The target was a DivIVA domain-containing protein from Actinomycetes, possibly a single domain of it: MRTAGSGTGCPERPGIVATFAKTGVWRRGYDIDAVDAFFDKAKKLYQEEELSVELEVEKIRTVAFKLVRNGYDTSEVDHALDRLEQACWQRQRAQVVSGVGSQEWLTRAYESASSLYPRLNRPRGERFRAPNKGQGYKRPEVDDLLDRLALYFDGKGDMSAGEVTNSSFTMTRKSNGYDVAVVDVYLDRASSVLQAVE

The starting binder was a nanobody, numbered sequentially along its chain: EVQLVESGGGLVQPGGSLRLSCAASGYTLSSYGMGWYRQAPGKGREFVAAIFGGSLTLYADSVKGRFTISRDNSKNTVYLQMNSLRAEDTAVYYCAARSLGERPSDYWGQGTQVTVSS

Co-folded model of the target and the binder:
């Protein structure tokens, strides 16, 4: 009759709380214990008053999980990691902005600059993953901006933090787009680097 | 394997200039971000300047307008031109390299002493 216990109400903490589908025994997904351990640790660290250094954006971006049969759906986990990264970036940026010009701010800008290069070196259309659900950014428009950024990093052309911050992209369906959260975090990091060199 | 060797340090009077060099071996500079840090006695290591890509530079506020970082890829060398030196610039200066990528490796030189004193 009535379906009781719809457990999908309003999310309490976006990007941290996750329940993931399993792939079944004939498909591979992320190791369940490793994913659960990571998000349990991340949830505890995120709930602290100050963002822990152990939950830095870089550590979320680089975490890897083993592939196993009947593991968690990799697309769902990846999108949860993207939302966690976005939330942590927003808190980390707020702390860093209050210390603009400080030794820590400059060190993080230098470190961020180094991490921007891998995506600039990827082929067009392959720089970011597609969104799990809904729409994404139109790939050629994002790629055009990144091509300009790559030229600027090579000492050619001009680009400012404002141009990156003020960028907007046409939305498109997920099969043709880049994931919004991943692109936004990348561009926020790029903008921060451009602010430091300006 | 990767080695960084600083040179050009020494004793200089306030208002004077020095040019530090950092010669790299075992890799190509264009594949790394390069930086200078310094450490005064009894203090932590502090960021001074960095250069990466073609022409991107970062400077600590305390050295802006006085120090210039540059790179000569044909000589595999990074420079720090230090002008208008002050007593508070006295420190051991370290060259650092950071690989470009998502899993960066950091490499450090042995340091060169800069002393600004009358």

Every structure described here, and every gain, loss or lack of change, was estimated by computation rather than measured.

The first candidate had asparagine in place of Leu56 and lysine in place of Arg103, and it came out far behind the starting design in the prediction. Leu56, in CDR2, had rested against the target's Tyr152, Phe153 and Val197, while Arg103, in CDR3, had only grazed its Thr62. A short polar side chain may have suited the hydrophobic patch poorly, but no reliable binding pose emerged. The starting design remained the template, the best design so far and the basis for further edits.

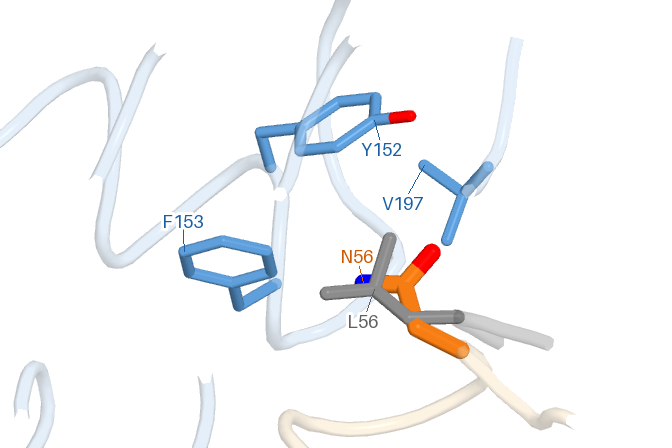
Asparagine (orange) in place of the binder's Leu56 (gray), with the target's Tyr152, Phe153 and Val197 in blue. These views use one predicted model apiece and draw its polar contacts as dashes; some don't hold up in repeat predictions, and the text doesn't count them.

Tryptophan in place of Leu58, with lysine in place of Arg98, was predicted to diminish binding sharply. Leu58, in CDR2, had touched the target's Ala109, Tyr110, Ala196 and Val197; Arg98, in CDR3, had lain along its Tyr110, Glu111 and Ser114. The candidate could not be placed with confidence. Tryptophan may have been too bulky against these helices, or lysine a poor substitute for arginine's flat guanidinium group.

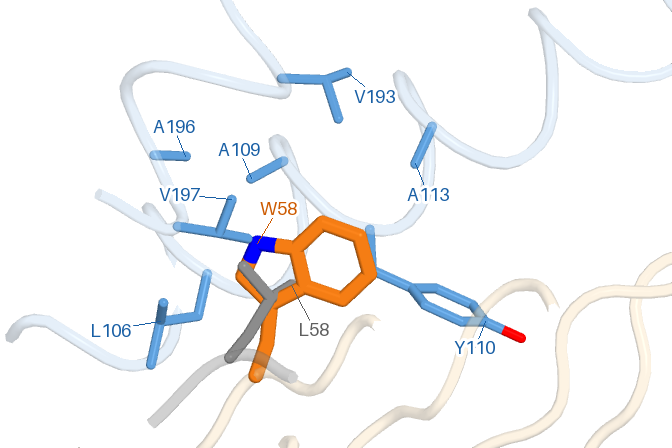
Tryptophan in place of Leu58, near the target's Ala109, Tyr110, Ala196 and Val197.

For lysine in place of Gly53 and serine in place of Gly101, the predicted effect was positive. In CDR2, Lys53 traded glycine's backbone hydrogen bond to the target's Tyr117 for packing against that residue, as lysine's long hydrocarbon stem allows. Ser101, in CDR3, only brushed the target's Ser114 and Pro118. The binder's Arg103 gained a hydrogen bond to the target's Thr62 backbone, while Gly54 lost one to its Phe153. Neither edit could be credited alone, and both entered the template.

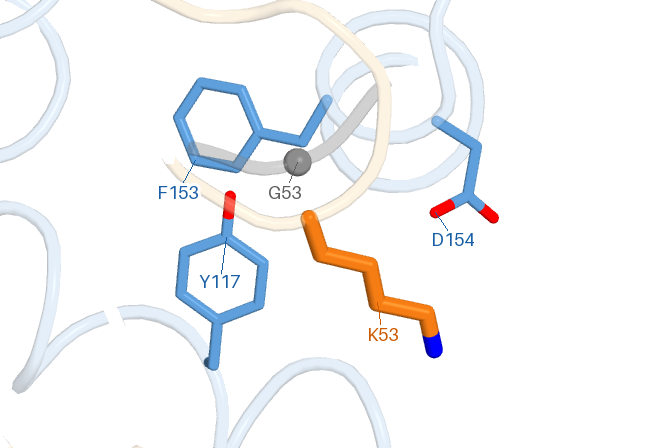
Lysine in place of Gly53, with the target's Tyr117, Phe153 and Asp154.

A candidate with tyrosine in place of Leu58 and arginine in place of Ser101 was predicted to destabilize the complex greatly. Its pose was too uncertain to read. A large ring may again have crowded Leu58's site beside the target's Ala196 and Val197, though arginine also added bulk and charge where serine had made little contact.

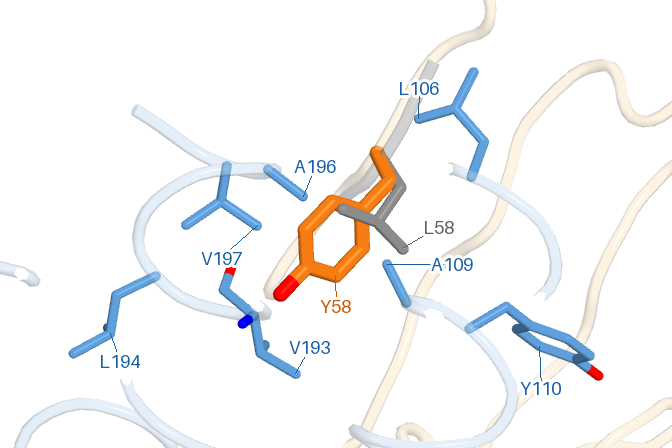
Tyrosine in place of Leu58, overlaid on the template's pose near the target's Ala109, Tyr110, Ala196 and Val197.

Proline in place of Ala50 and glutamine in place of Leu56 left predicted binding about the same. Both alanine and proline, in CDR2, leaned on the target's Tyr110. Gln56 kept leucine's contacts with the target's Phe153 and Val197, adding packing against its Tyr152 and a hydrogen bond to that residue's backbone. Gains elsewhere, including a salt bridge from Lys53 to the target's Asp154, may have been offset by lost packing along the target helix bearing Tyr110. The template was unchanged.

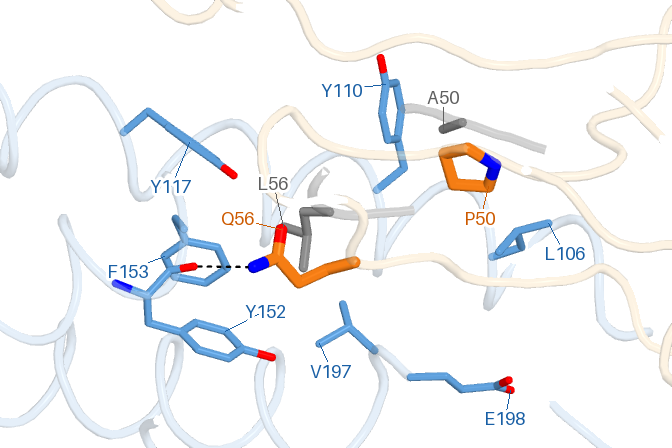
Glutamine in place of Leu56 and proline in place of Ala50, with the target's Tyr110, Tyr152, Phe153 and Val197.

With valine in place of Leu56 and aspartate in place of Thr57, the predicted effect was strongly negative. No dependable pose was found. The shorter valine may have failed to reach the target's Phe153 and Val197, or aspartate may have brought charge too close to that Val197, which threonine had skimmed.

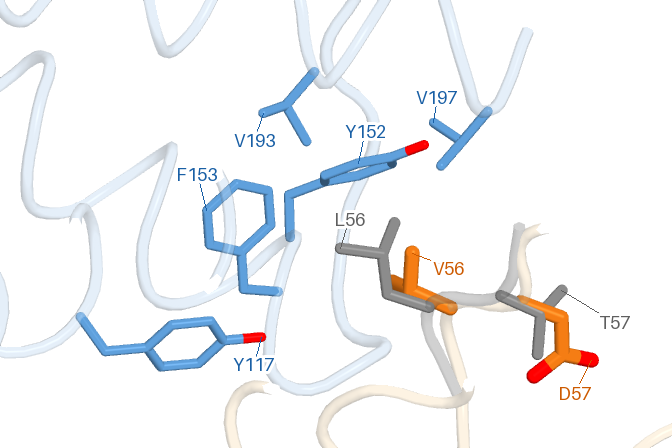
Valine in place of Leu56 and aspartate in place of Thr57, overlaid on the template's pose near the target's Tyr152, Phe153 and Val197.

Isoleucine in place of Gly33, together with leucine in place of Phe52, was predicted to boost binding. Gly33, in CDR1, had offered only a backbone hydrogen bond to the target's Tyr110; isoleucine instead packed against that residue and Ser114 of the same helix. Phe52, in CDR2, had spanned the target's Tyr110, Ala113, Ser114 and Tyr117, of which leucine kept only Ala113. One side chain grew as the other shrank, so the pair may have shared this surface more comfortably. Both edits were carried forward.

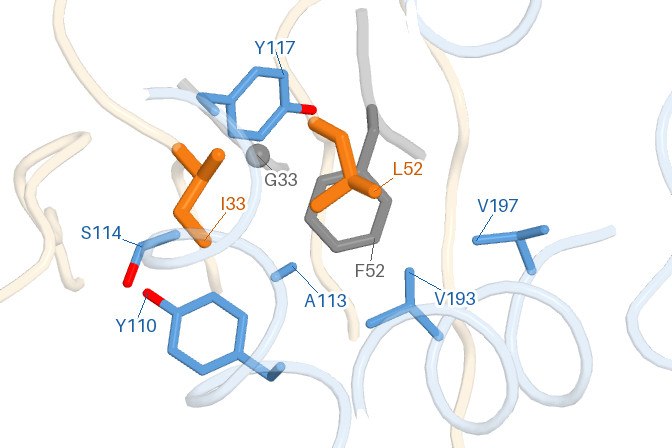
Leucine in place of Phe52 and isoleucine in place of Gly33, with the target's Tyr110, Ala113, Ser114 and Tyr117.

The next candidate, with methionine in place of Gly35 and tryptophan in place of Ala50, came out behind in the prediction. Met35, in CDR1, pressed on the target's Tyr110, which glycine had scarcely reached, and Trp50 extended beyond it to the target's Ala109, Ala113 and Val197. However, the binder shifted, and its Leu52, Lys53 and Leu58 lost or exchanged contacts. The added bulk probably displaced a better fit.

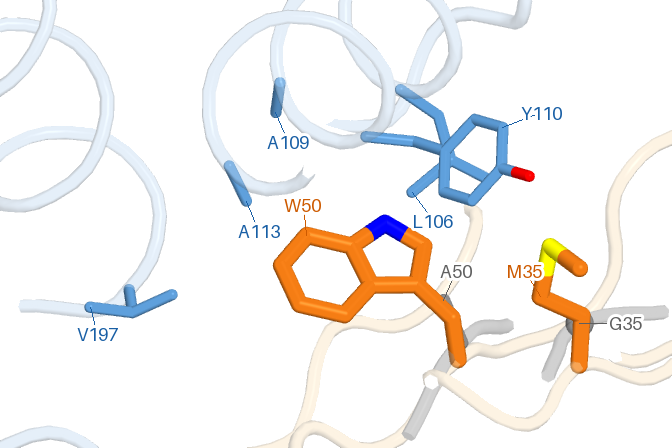
Tryptophan in place of Ala50 and methionine in place of Gly35, with the target's Ala109, Tyr110, Ala113 and Val197.

Phenylalanine in place of Leu56 and asparagine in place of Leu58 were predicted to diminish binding severely. The two leucines had covered the target's Tyr152, Phe153, Ala196 and Val197. A rigid ring at one position or a polar amide at the other may have spoiled this hydrophobic fit, though no trustworthy pose was available to show it.

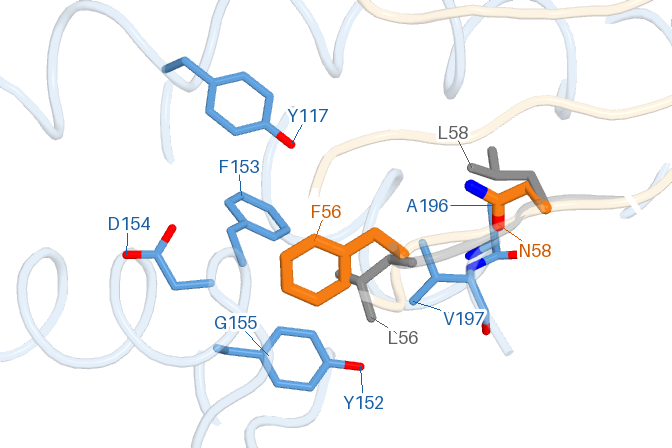
Phenylalanine in place of Leu56 and asparagine in place of Leu58, overlaid on the template's pose near the target's Tyr152, Phe153, Ala196 and Val197.

Glutamine in place of Leu56, now paired with isoleucine in place of Leu100, was predicted to stabilize the complex. Gln56 gave up leucine's contact with the target's Phe153 but stayed against its Tyr152 and Val197, again hydrogen-bonding to the Tyr152 backbone. In CDR3, Ile100 kept contact with the target's Tyr117 and let go of its Ser114. Meanwhile, Leu52 reached the target's Phe153, and Lys53 formed a salt bridge with its Asp154. Because glutamine had earlier belonged to a neutral pair, the gain may have depended on isoleucine or on the altered surroundings. This candidate became the template.

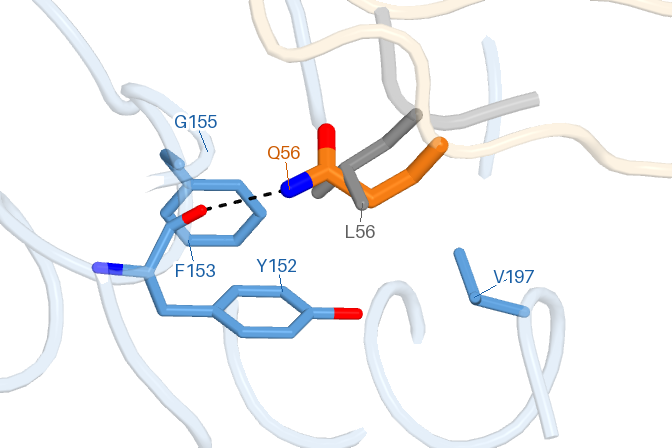
Glutamine in place of Leu56, with the target's Tyr152, Phe153, Gly155 and Val197.

Isoleucine in place of Leu29 and phenylalanine in place of Tyr32 made essentially no difference to the prediction. Neither CDR1 position touched the target consistently before or after, which probably explained the result, although a few contacts changed elsewhere. The edits were not kept.

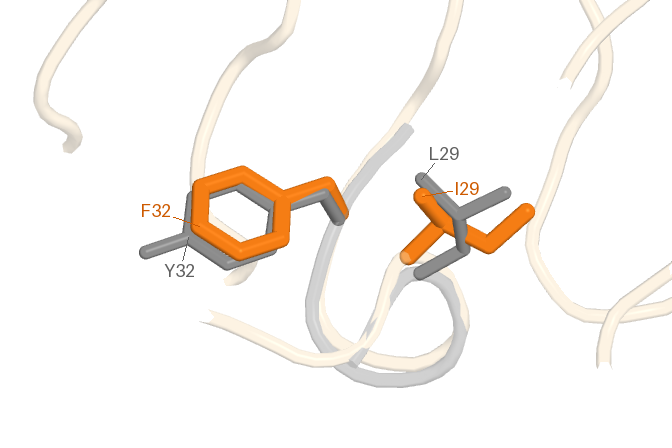
Isoleucine in place of Leu29 and phenylalanine in place of Tyr32, with the template overlaid on the new pose and no target residue near enough to draw.

Glycine in place of Gln56 and serine in place of Arg98 put the candidate far behind in the prediction. Arg98 had packed along the target's Tyr110, Glu111 and Ser114, hydrogen-bonding to the latter two. The binder now adopted a different pose, with Ser98 hydrogen-bonded to the target's Tyr110, and Gly56 to its Glu198 backbone rather than Tyr152. Shortening two long side chains likely removed anchors for the earlier pose.

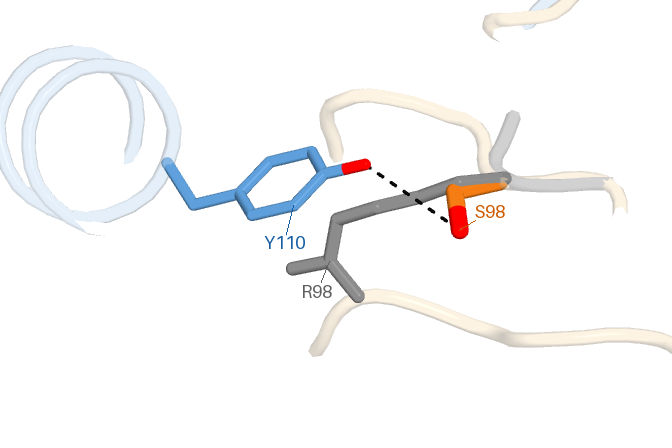
Serine in place of Arg98 beside the target's Tyr110, with the template overlaid on the new pose.

For aspartate in place of Gly35 and glycine in place of Ser101, the predicted effect was large and negative. No convincing pose emerged. Aspartate may have buried a charge beside the target's Tyr110, while a flexible glycine may have loosened the backbone hydrogen bond that Ser101 by then made with the target's Ser114.

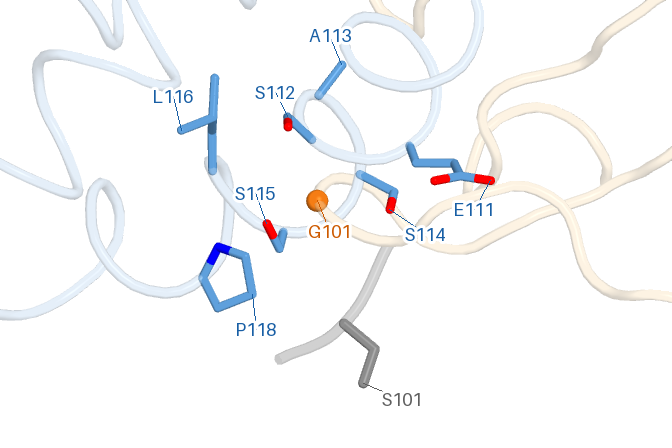
Glycine in place of Ser101, overlaid on the template's pose near the target's Ser114, Ser115 and Pro118.

Serine in place of Gly35 and tyrosine in place of Ala96 were predicted to destabilize the complex substantially. Both new side chains, from CDR1 and CDR3, packed against the target's Tyr110, which their predecessors had hardly contacted, and serine also hydrogen-bonded to it. Yet Arg98 lost its contact with that residue, and Ser101 its backbone bond to the target's Ser114. Crowding seems to have cost more than the new contacts gave.

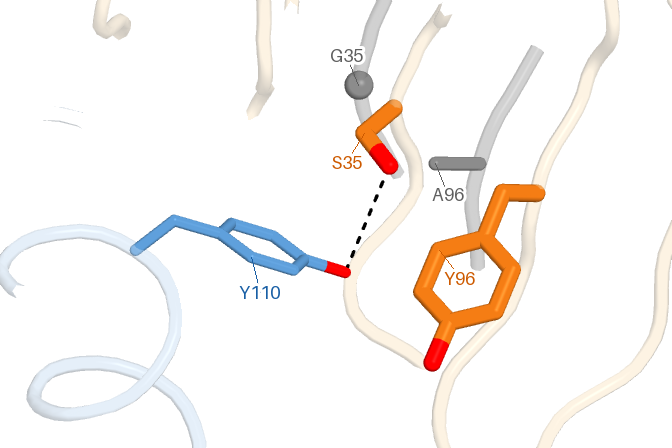
Serine in place of Gly35 and tyrosine in place of Ala96, beside the target's Tyr110.

A candidate with tryptophan in place of Tyr59 and isoleucine in place of Glu102 came out far behind in the prediction. Glu102, in CDR3, had rested on the target's Pro118 and formed a salt bridge with its Arg122, which isoleucine could not supply. Tyr59, in CDR2, had only grazed the target's Leu106. The lost charge pair was a plausible cause, but the pose was unresolved and tryptophan could not be ruled out.

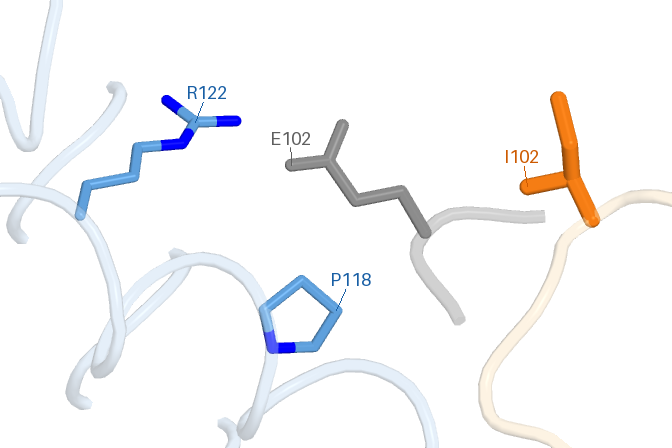
Isoleucine in place of Glu102, overlaid on the template's pose near the target's Pro118 and Arg122.

The best design overall carried Ile33, Leu52, Lys53, Gln56, Ile100 and Ser101. It came out far ahead of the starting design in the prediction, with an interface modelled at moderate confidence.

Its sequence was: EVQLVESGGGLVQPGGSLRLSCAASGYTLSSYIMGWYRQAPGKGREFVAAILKGSQTLYADSVKGRFTISRDNSKNTVYLQMNSLRAEDTAVYYCAARSISERPSDYWGQGTQVTVSS

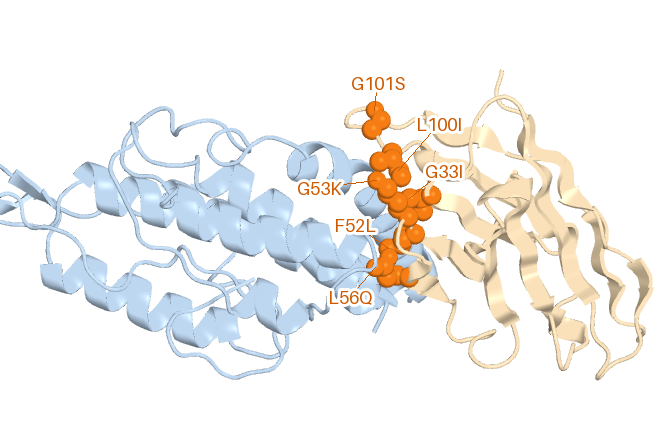
The whole final complex, with the target pale blue, the binder pale orange and side chains that differ from the start as orange spheres.

The predictions favored a binder that covered the target's helical face from Tyr110 to Tyr117 with medium-sized aliphatic side chains at positions 33, 52 and 100, supported by framework Phe47 and a long, hydrogen-bonding arginine at 98. Near the target's Tyr152, Ala196 and Val197, they favored leucine at 58 and, at 56, a glutamine able both to pack and to hydrogen-bond, with leucine also tolerated. The binder's Lys53 and Glu102 supplied charges complementary to the target's Asp154 and Arg122, while binder residues Gly54 and Ser101 added backbone hydrogen bonds.

Because edits came in pairs, these preferences are inferences. Within that limit, the predictions favored keeping binder positions 35, 50 and 96 small around the target's Tyr110, and avoiding aromatic rings or shorter side chains at 56 and 58, aspartate at 35 or 57, and the loss of Arg98 or Glu102.